Scientist: The target is a DUF5615 domain-containing protein from the Terrabacteria group: MTRDNHEFTALYIKLYFDEDVSRKIMVNLRNRGYNVLHACEAEMLEKEDHEQLEFAIGQGRTVVTHNRDDFKELHKQYLDSERGHYGIIIAKRRRDNEIVIAKLLDLLNKVTASEIKSQLRYL

The starting binder is this nanobody: EVQLVESGGGLVQAGGSLRLSCAASGFTVSSSQMGWYRQAPGKQRVVVASILDAGNTKYPDSVKGRFTISRDNAKNTVYLQMNSLKPEDTAVYYCAKETYGPNSYYHWGQGTQVTVSS

Folding the sequences together gives this model.
């Protein structure tokens, strides 16, 4: 796809869920029309966190993860090396998926794909 | 196969209005994330409106309040209403459908020229 070089930033954030984020959350958002890809669908289940981030970058996607410490460190490393990414969202692990869904929807409605580029956000 | 055909472009004076149409075939517009994009000479293609399956819409600040994306599901057509046009809105306007999957990509129409004279 020669026209899909990831410089055509969509207004709505495109998400990439790592393996720790519930597939039920992904299905809920996808049913609402959000573009969400899960690590299980991308054959990335056994990959390390830096590989997950690099995959998301290649897809132009914002990572959603529960793994705060590892992705916070990756974000710092990318800033220090002046390397960009398409955003990282660290969501607190919660028993009730509806809480995570509500917080994600609020962010997705308020923040554009360009505004979250190279940002780290906490839910 | 997915096809998108834009129409409704033209020459208009600043402050005027145009309505662009995007006739879609090979898929249902209400089941896809659709968008309008524009490309001025020498610049990259940028989004000016998006509409989700659920009907939610979003706009960049540069056109918010002036541009409106909508769709007519019976005609399988997406529209862009452009009001209060400015010379900086001059561009080729493209309708697009985004696909899901690990190799996310867009289906584009051929574009329609909008020229806004001062």

Where do they meet?

Colleague: The nanobody's framework lies against target Phe8 and Leu11. Its CDR2 loop covers target Tyr12, Gly33 and Tyr34, while CDR3 reaches target Lys14, Asn35, Leu37, Gln59 and Arg61. Numbering is sequential along each chain, with no antibody scheme. All structures and binding effects here are computed, not measured.

Scientist: In CDR3, binder Tyr105 rests against target Met1. How would you classify Tyr105→Ser: enhancing, neutral or detrimental?

Colleague: Detrimental to predicted affinity, so the starting design remains the running best. The variant has no reliable placement on the target. Serine is probably too small to replace the ring's contact with methionine.

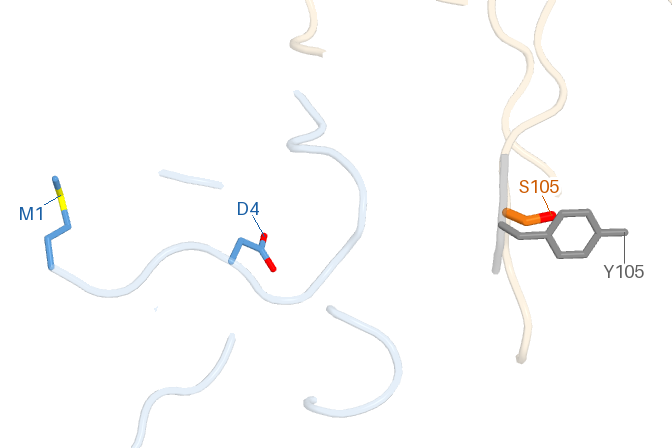
Tyr105→Ser beside target Met1 and Asp4, with the old side chain gray, the new one orange and target residues blue. The close-ups each come from a single predicted structure, whose polar contacts are dashed; the text counts only contacts that most of the models share.

Scientist: Binder Glu98, also in CDR3, forms a salt bridge with target Lys14 and a hydrogen bond with target Asn35. Is Glu98→Lys a gain, a loss or neutral?

Colleague: A large predicted loss, with no dependable binding geometry. Reversing the charge likely turns attraction to target Lys14 into repulsion.

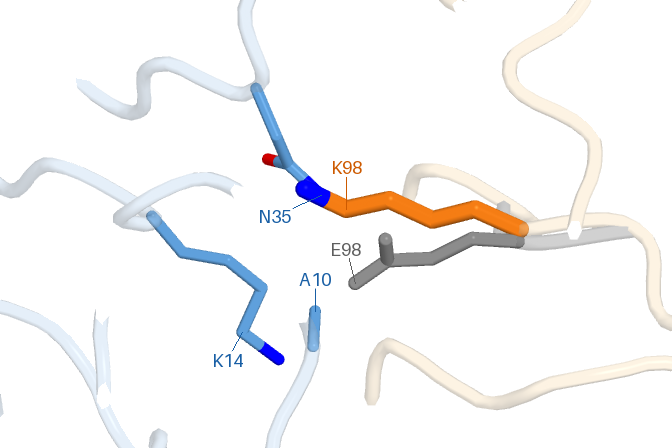
Glu98→Lys laid onto the earlier design's pose, with target Ala10, Lys14 and Asn35.

Scientist: Binder Tyr100 in CDR3 hydrogen-bonds to the backbone of target Gly33. Does Tyr100→Val outperform the running best?

Colleague: No, predicted binding is on par, and tyrosine stays. Valine only grazes target Arg30, Asn35 and Val36. Its side chain cannot form the hydrogen bond, which suggests that bond contributes little here.

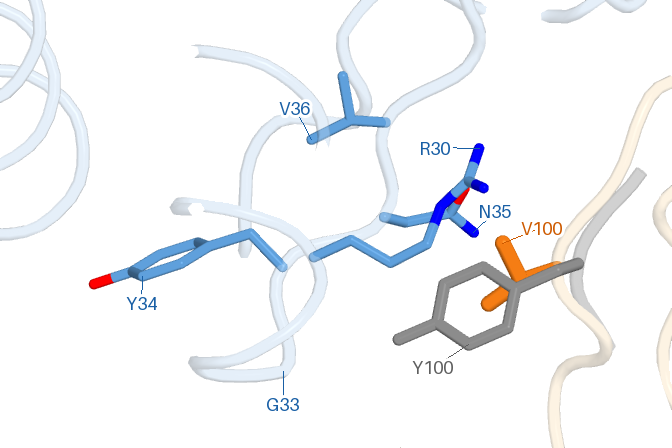
Tyr100→Val with target Arg30, Gly33, Tyr34, Asn35 and Val36.

Scientist: In CDR2, binder Asn56 just brushes target Tyr12 and Asn109. How would you classify Asn56→Val?

Colleague: Detrimental in the prediction, and the variant's placement is uncertain. Such faint contacts don't explain the drop, though valine's branching close to the backbone may suit the loop poorly.

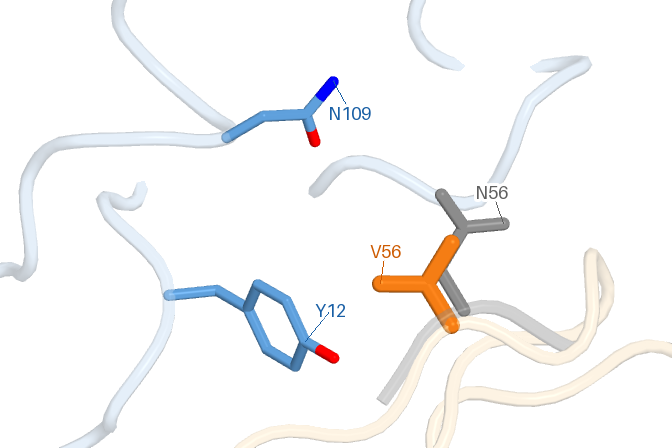
Asn56→Val with target Tyr12 and Asn109.

Scientist: Binder Pro102 in CDR3 sits against target Leu37, and its backbone hydrogen-bonds to target Gln59. Gain, loss or neutral for Pro102→Ile?

Colleague: A large predicted gain, making this the running best. Isoleucine touches both Leu37 and Ala42 on the target. Neighboring binder Asn103 takes over bonding to target Gln59 through its backbone and side chain, while binder Lys58 loses a hydrogen bond to the backbone of target Val111. The larger nonpolar side chain probably fills this hydrophobic patch better, and removing proline's ring may let the loop adjust.

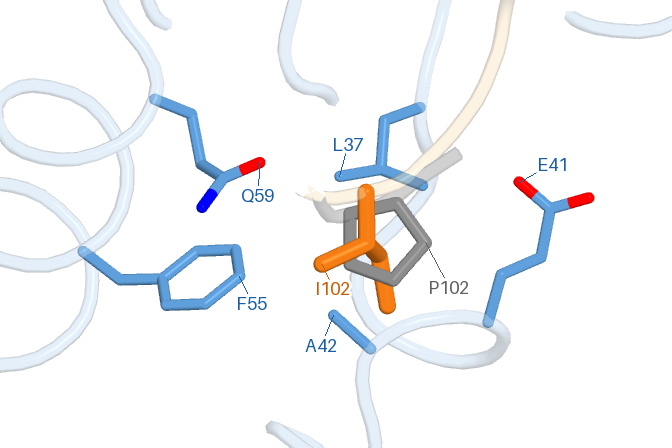
Pro102→Ile with target Leu37, Glu41, Ala42, Phe55 and Gln59.

Scientist: With that mutation in place, the backbone of binder Asn56 hydrogen-bonds to target Tyr12. Does Asn56→Met beat the running best?

Colleague: No, it is predicted to underperform. Methionine only skims target Tyr12, Tyr34 and Asn109, and the backbone bond is gone. A long, flexible side chain seems to find nothing to fill here.

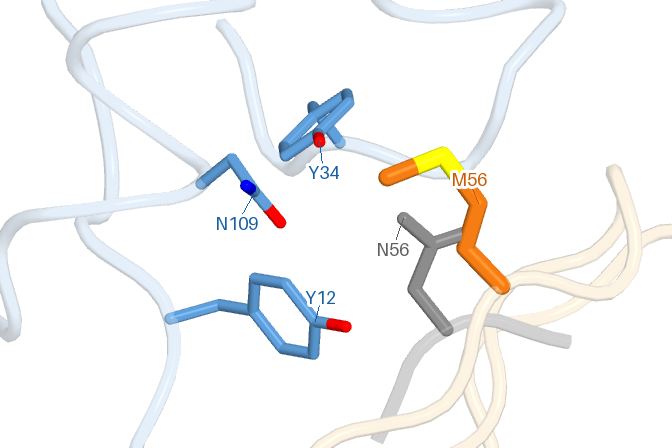
Asn56→Met with target Tyr12, Tyr34 and Asn109.

Scientist: Take the same asparagine, with its backbone bond to target Tyr12. Is Asn56→Phe enhancing, neutral or detrimental?

Colleague: Strongly detrimental to predicted binding, with no trustworthy pose. Valine, methionine and phenylalanine all fall short, so I infer that a compact polar residue suits this part of CDR2, despite the target's aromatic rings nearby.

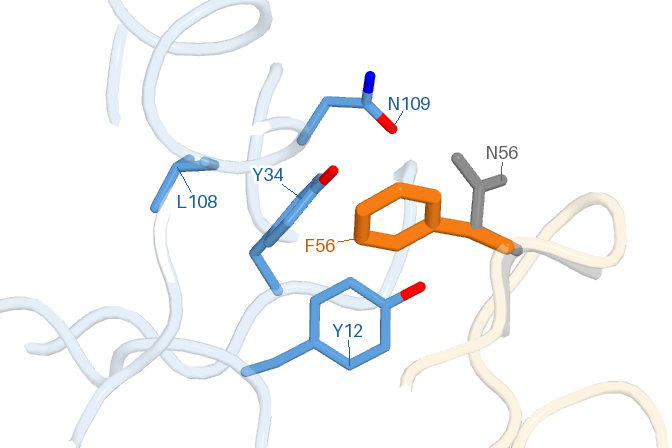
Asn56→Phe laid onto the earlier design's pose, with target Tyr12, Tyr34, Leu108 and Asn109.

Scientist: Binder Ser104 in CDR3 hydrogen-bonds to target Lys14. Would you label Ser104→Asp a gain, a loss or neutral?

Colleague: A predicted gain, and it joins Ile102 in the running best. Aspartate forms salt bridges with target Lys14 and Arg61 and a hydrogen bond with target Asn35. A negative charge between two positive groups is the likely benefit.

Other contacts shift too. Binder Gln33 now meets target Gly33, and the backbone of binder Ile102 bonds to target Gln59. Meanwhile, binder Asp53 leaves target Gly33, binder Glu98 gives up its salt bridge to target Lys14, and binder Thr99 loses a backbone bond to target Asn35.

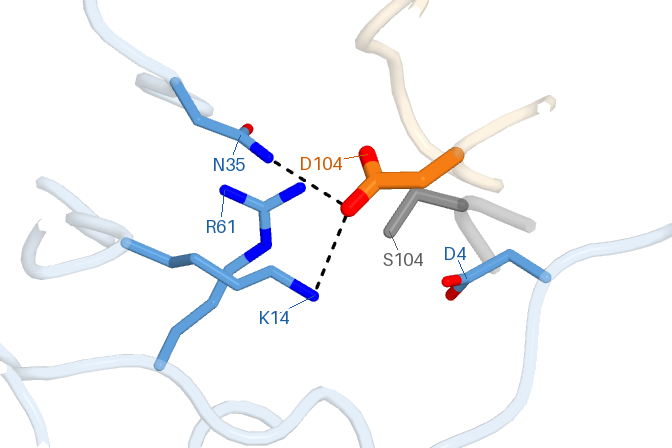
Ser104→Asp with target Asp4, Lys14, Asn35 and Arg61.

Scientist: Binder Ser50 in CDR2 lies against target Tyr12. Does Ser50→Gly outperform the running best?

Colleague: No, predicted binding is far worse, and the complex has no reliable arrangement. Glycine removes the side chain and loosens the backbone, and either could undermine the surface that supports the target's tyrosine.

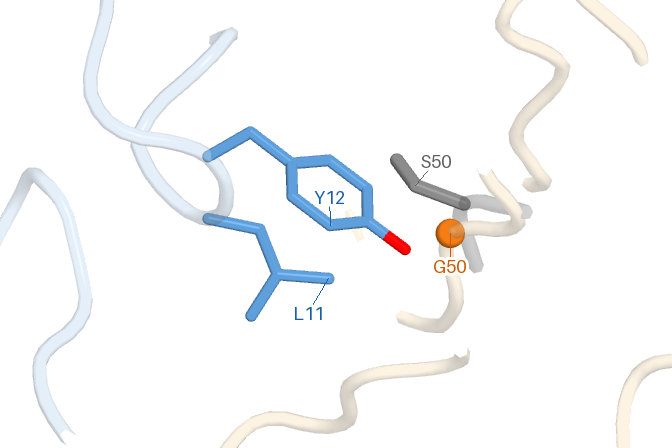
Ser50→Gly with target Leu11 and Tyr12.

Scientist: Binder Tyr100 now rests on target Tyr34 and Asn35. How would you classify Tyr100→Asn?

Colleague: Detrimental to modelled affinity. Asparagine touches and hydrogen-bonds to target Asn35, and binder Ile102 and Tyr106 pick up contacts with target Ala42 and Phe8, respectively. But this position no longer covers target Tyr34, and binder Gln33 leaves target Gly33. The new contacts apparently don't repay the lost packing.

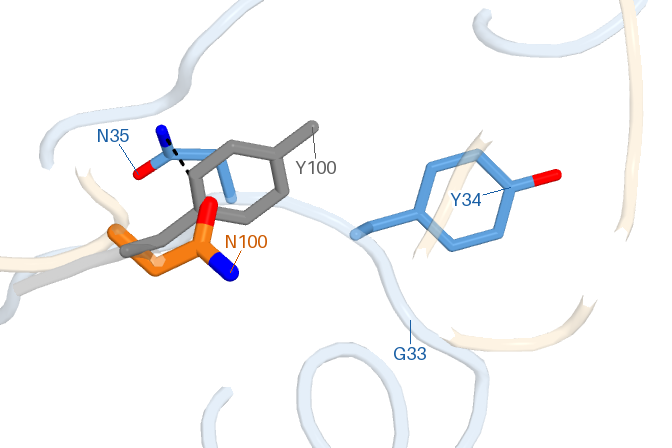
Tyr100→Asn with target Gly33, Tyr34 and Asn35.

Scientist: In CDR1, binder Gln33 contacts target Gly33. Is Gln33→Asp a gain, a loss or neutral?

Colleague: A large predicted loss, without a credible pose. The target's glycine offers only backbone, so a carboxylate there may shed water without finding a compensating charge.

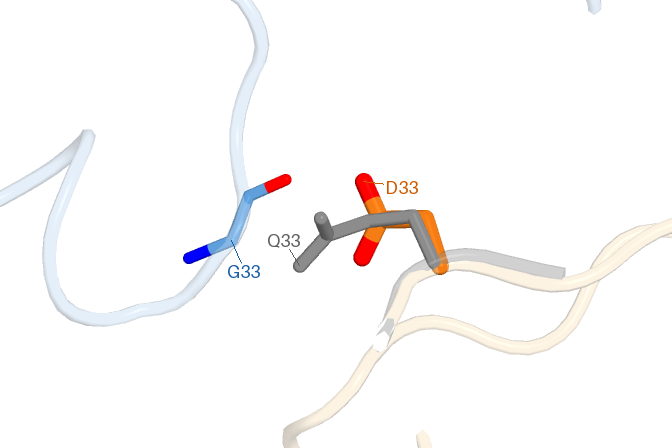
Gln33→Asp laid onto the earlier design's pose, with target Gly33.

Scientist: What about a positive charge in place of that glutamine against target Gly33? Does Gln33→Arg beat the running best?

Colleague: No, it is expected to bind far worse. Arginine makes no consistent contact with the target. With both charges faring badly, this spot probably prefers an uncharged residue.

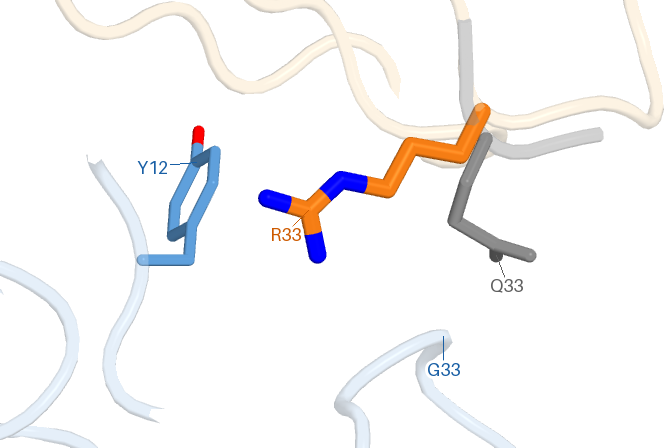
Gln33→Arg with target Tyr12 and Gly33.

Scientist: Binder Leu52 in CDR2 nestles against target Tyr12 and Tyr34. Is Leu52→Tyr enhancing, neutral or detrimental?

Colleague: Strongly detrimental in the prediction, leaving the binder's position uncertain. Leucine seems well sized for those two rings, whereas a longer, rigid tyrosine may crowd them.

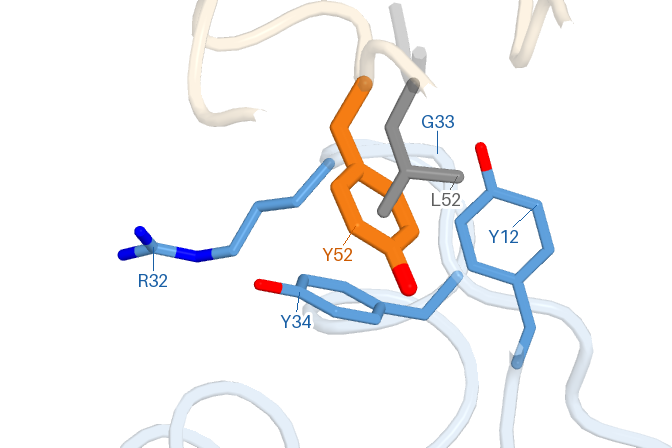
Leu52→Tyr with target Tyr12, Arg32, Gly33 and Tyr34.

Scientist: Binder Tyr106 in CDR3 makes only glancing contact with target Met1 and Asp4. What label does Tyr106→Leu get?

Colleague: A large loss in computed binding. Leucine settles against target Phe8 and binder Asp53 gains contact with target Arg32, while binder Gln33 leaves target Gly33. Those changes don't readily explain so large a drop.

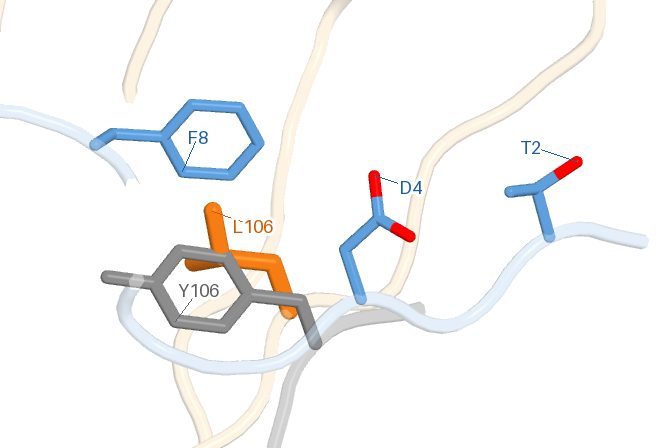
Tyr106→Leu with target Thr2, Asp4 and Phe8.

Scientist: In the running best, binder Gln33 still sits against target Gly33. Does Gln33→Pro outperform that design?

Colleague: Yes, it is predicted to bind better and becomes the running best. Proline keeps the contact with target Gly33, and binder Asp53 regains its own. A compact, uncharged ring plausibly suits this stretch of backbone where aspartate and arginine do not, and it may also steady CDR1.

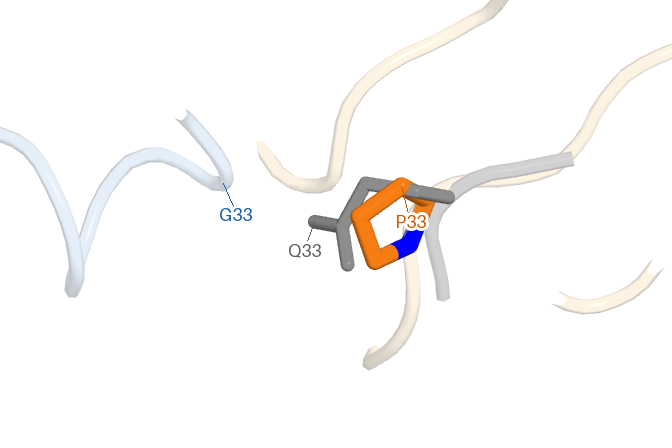
Gln33→Pro with target Gly33.

Scientist: Binder Tyr100 still lies on target Tyr34 and Asn35. How would you classify Tyr100→Ser?

Colleague: Detrimental to predicted affinity. Serine touches and hydrogen-bonds to target Asn35 but loses target Tyr34. Hydrogen bonds also appear from binder Asn56 to target Tyr12 and from binder Glu98 to target Asn35. Since serine and asparagine both fall behind while valine is neutral, nonpolar surface may matter more here than hydrogen bonding, although the valine comparison is against the starting design.

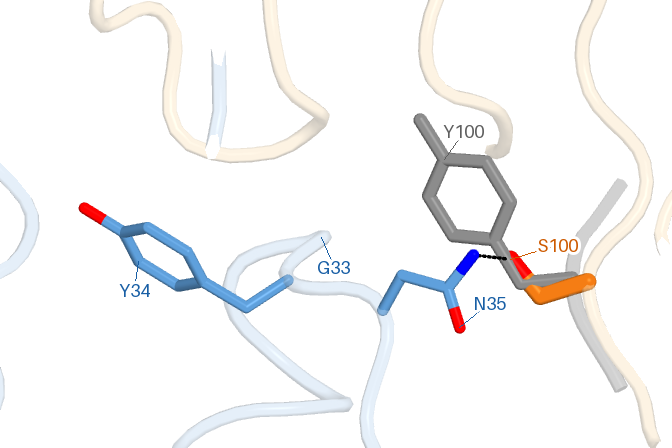
Tyr100→Ser with target Gly33, Tyr34 and Asn35.

Scientist: Which variant ranks highest overall?

Colleague: Gln33→Pro/Pro102→Ile/Ser104→Asp, which is predicted to bind far better than the start and has a confidently modelled interface. Its sequence is: EVQLVESGGGLVQAGGSLRLSCAASGFTVSSSPMGWYRQAPGKQRVVVASILDAGNTKYPDSVKGRFTISRDNAKNTVYLQMNSLKPEDTAVYYCAKETYGINDYYHWGQGTQVTVSS

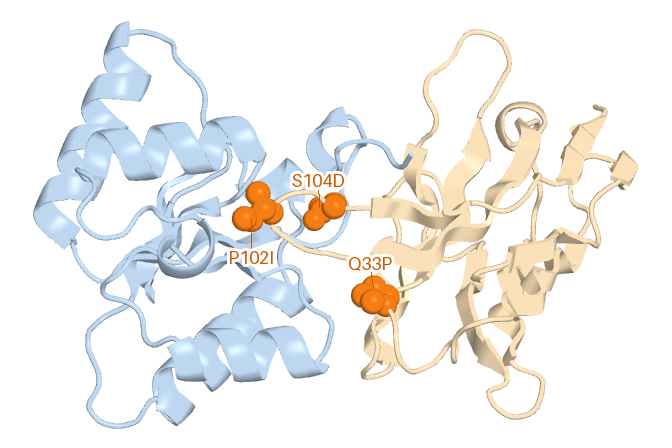
The whole final complex, with the target pale blue, the binder pale orange and side chains that differ from the start as orange spheres.

Scientist: So what does this target want from a binder?

Colleague: The predictions favor a branched hydrophobic residue at binder position 102 against target Leu37, an acid at 104 between target Lys14 and Arg61, and a compact, uncharged proline at 33 against target Gly33.

They also favor keeping the binder's small Ser50, aliphatic Leu52 and polar Asn56 around target Tyr12 and Tyr34, along with its tyrosines at 105 and 106 near the target's N-terminus and some nonpolar bulk at 100. Binder Tyr37, Arg45 and Trp108 surround target Phe8, and binder Val47, Lys58 and Pro60 cover target Leu11, though no variant tests those positions.

On the binder, the predictions argue against lysine at 98, either charge at 33, glycine at 50, a bulky ring at 52, hydrophobic replacements at 56, small polar residues at 100 or 105, and leucine at 106.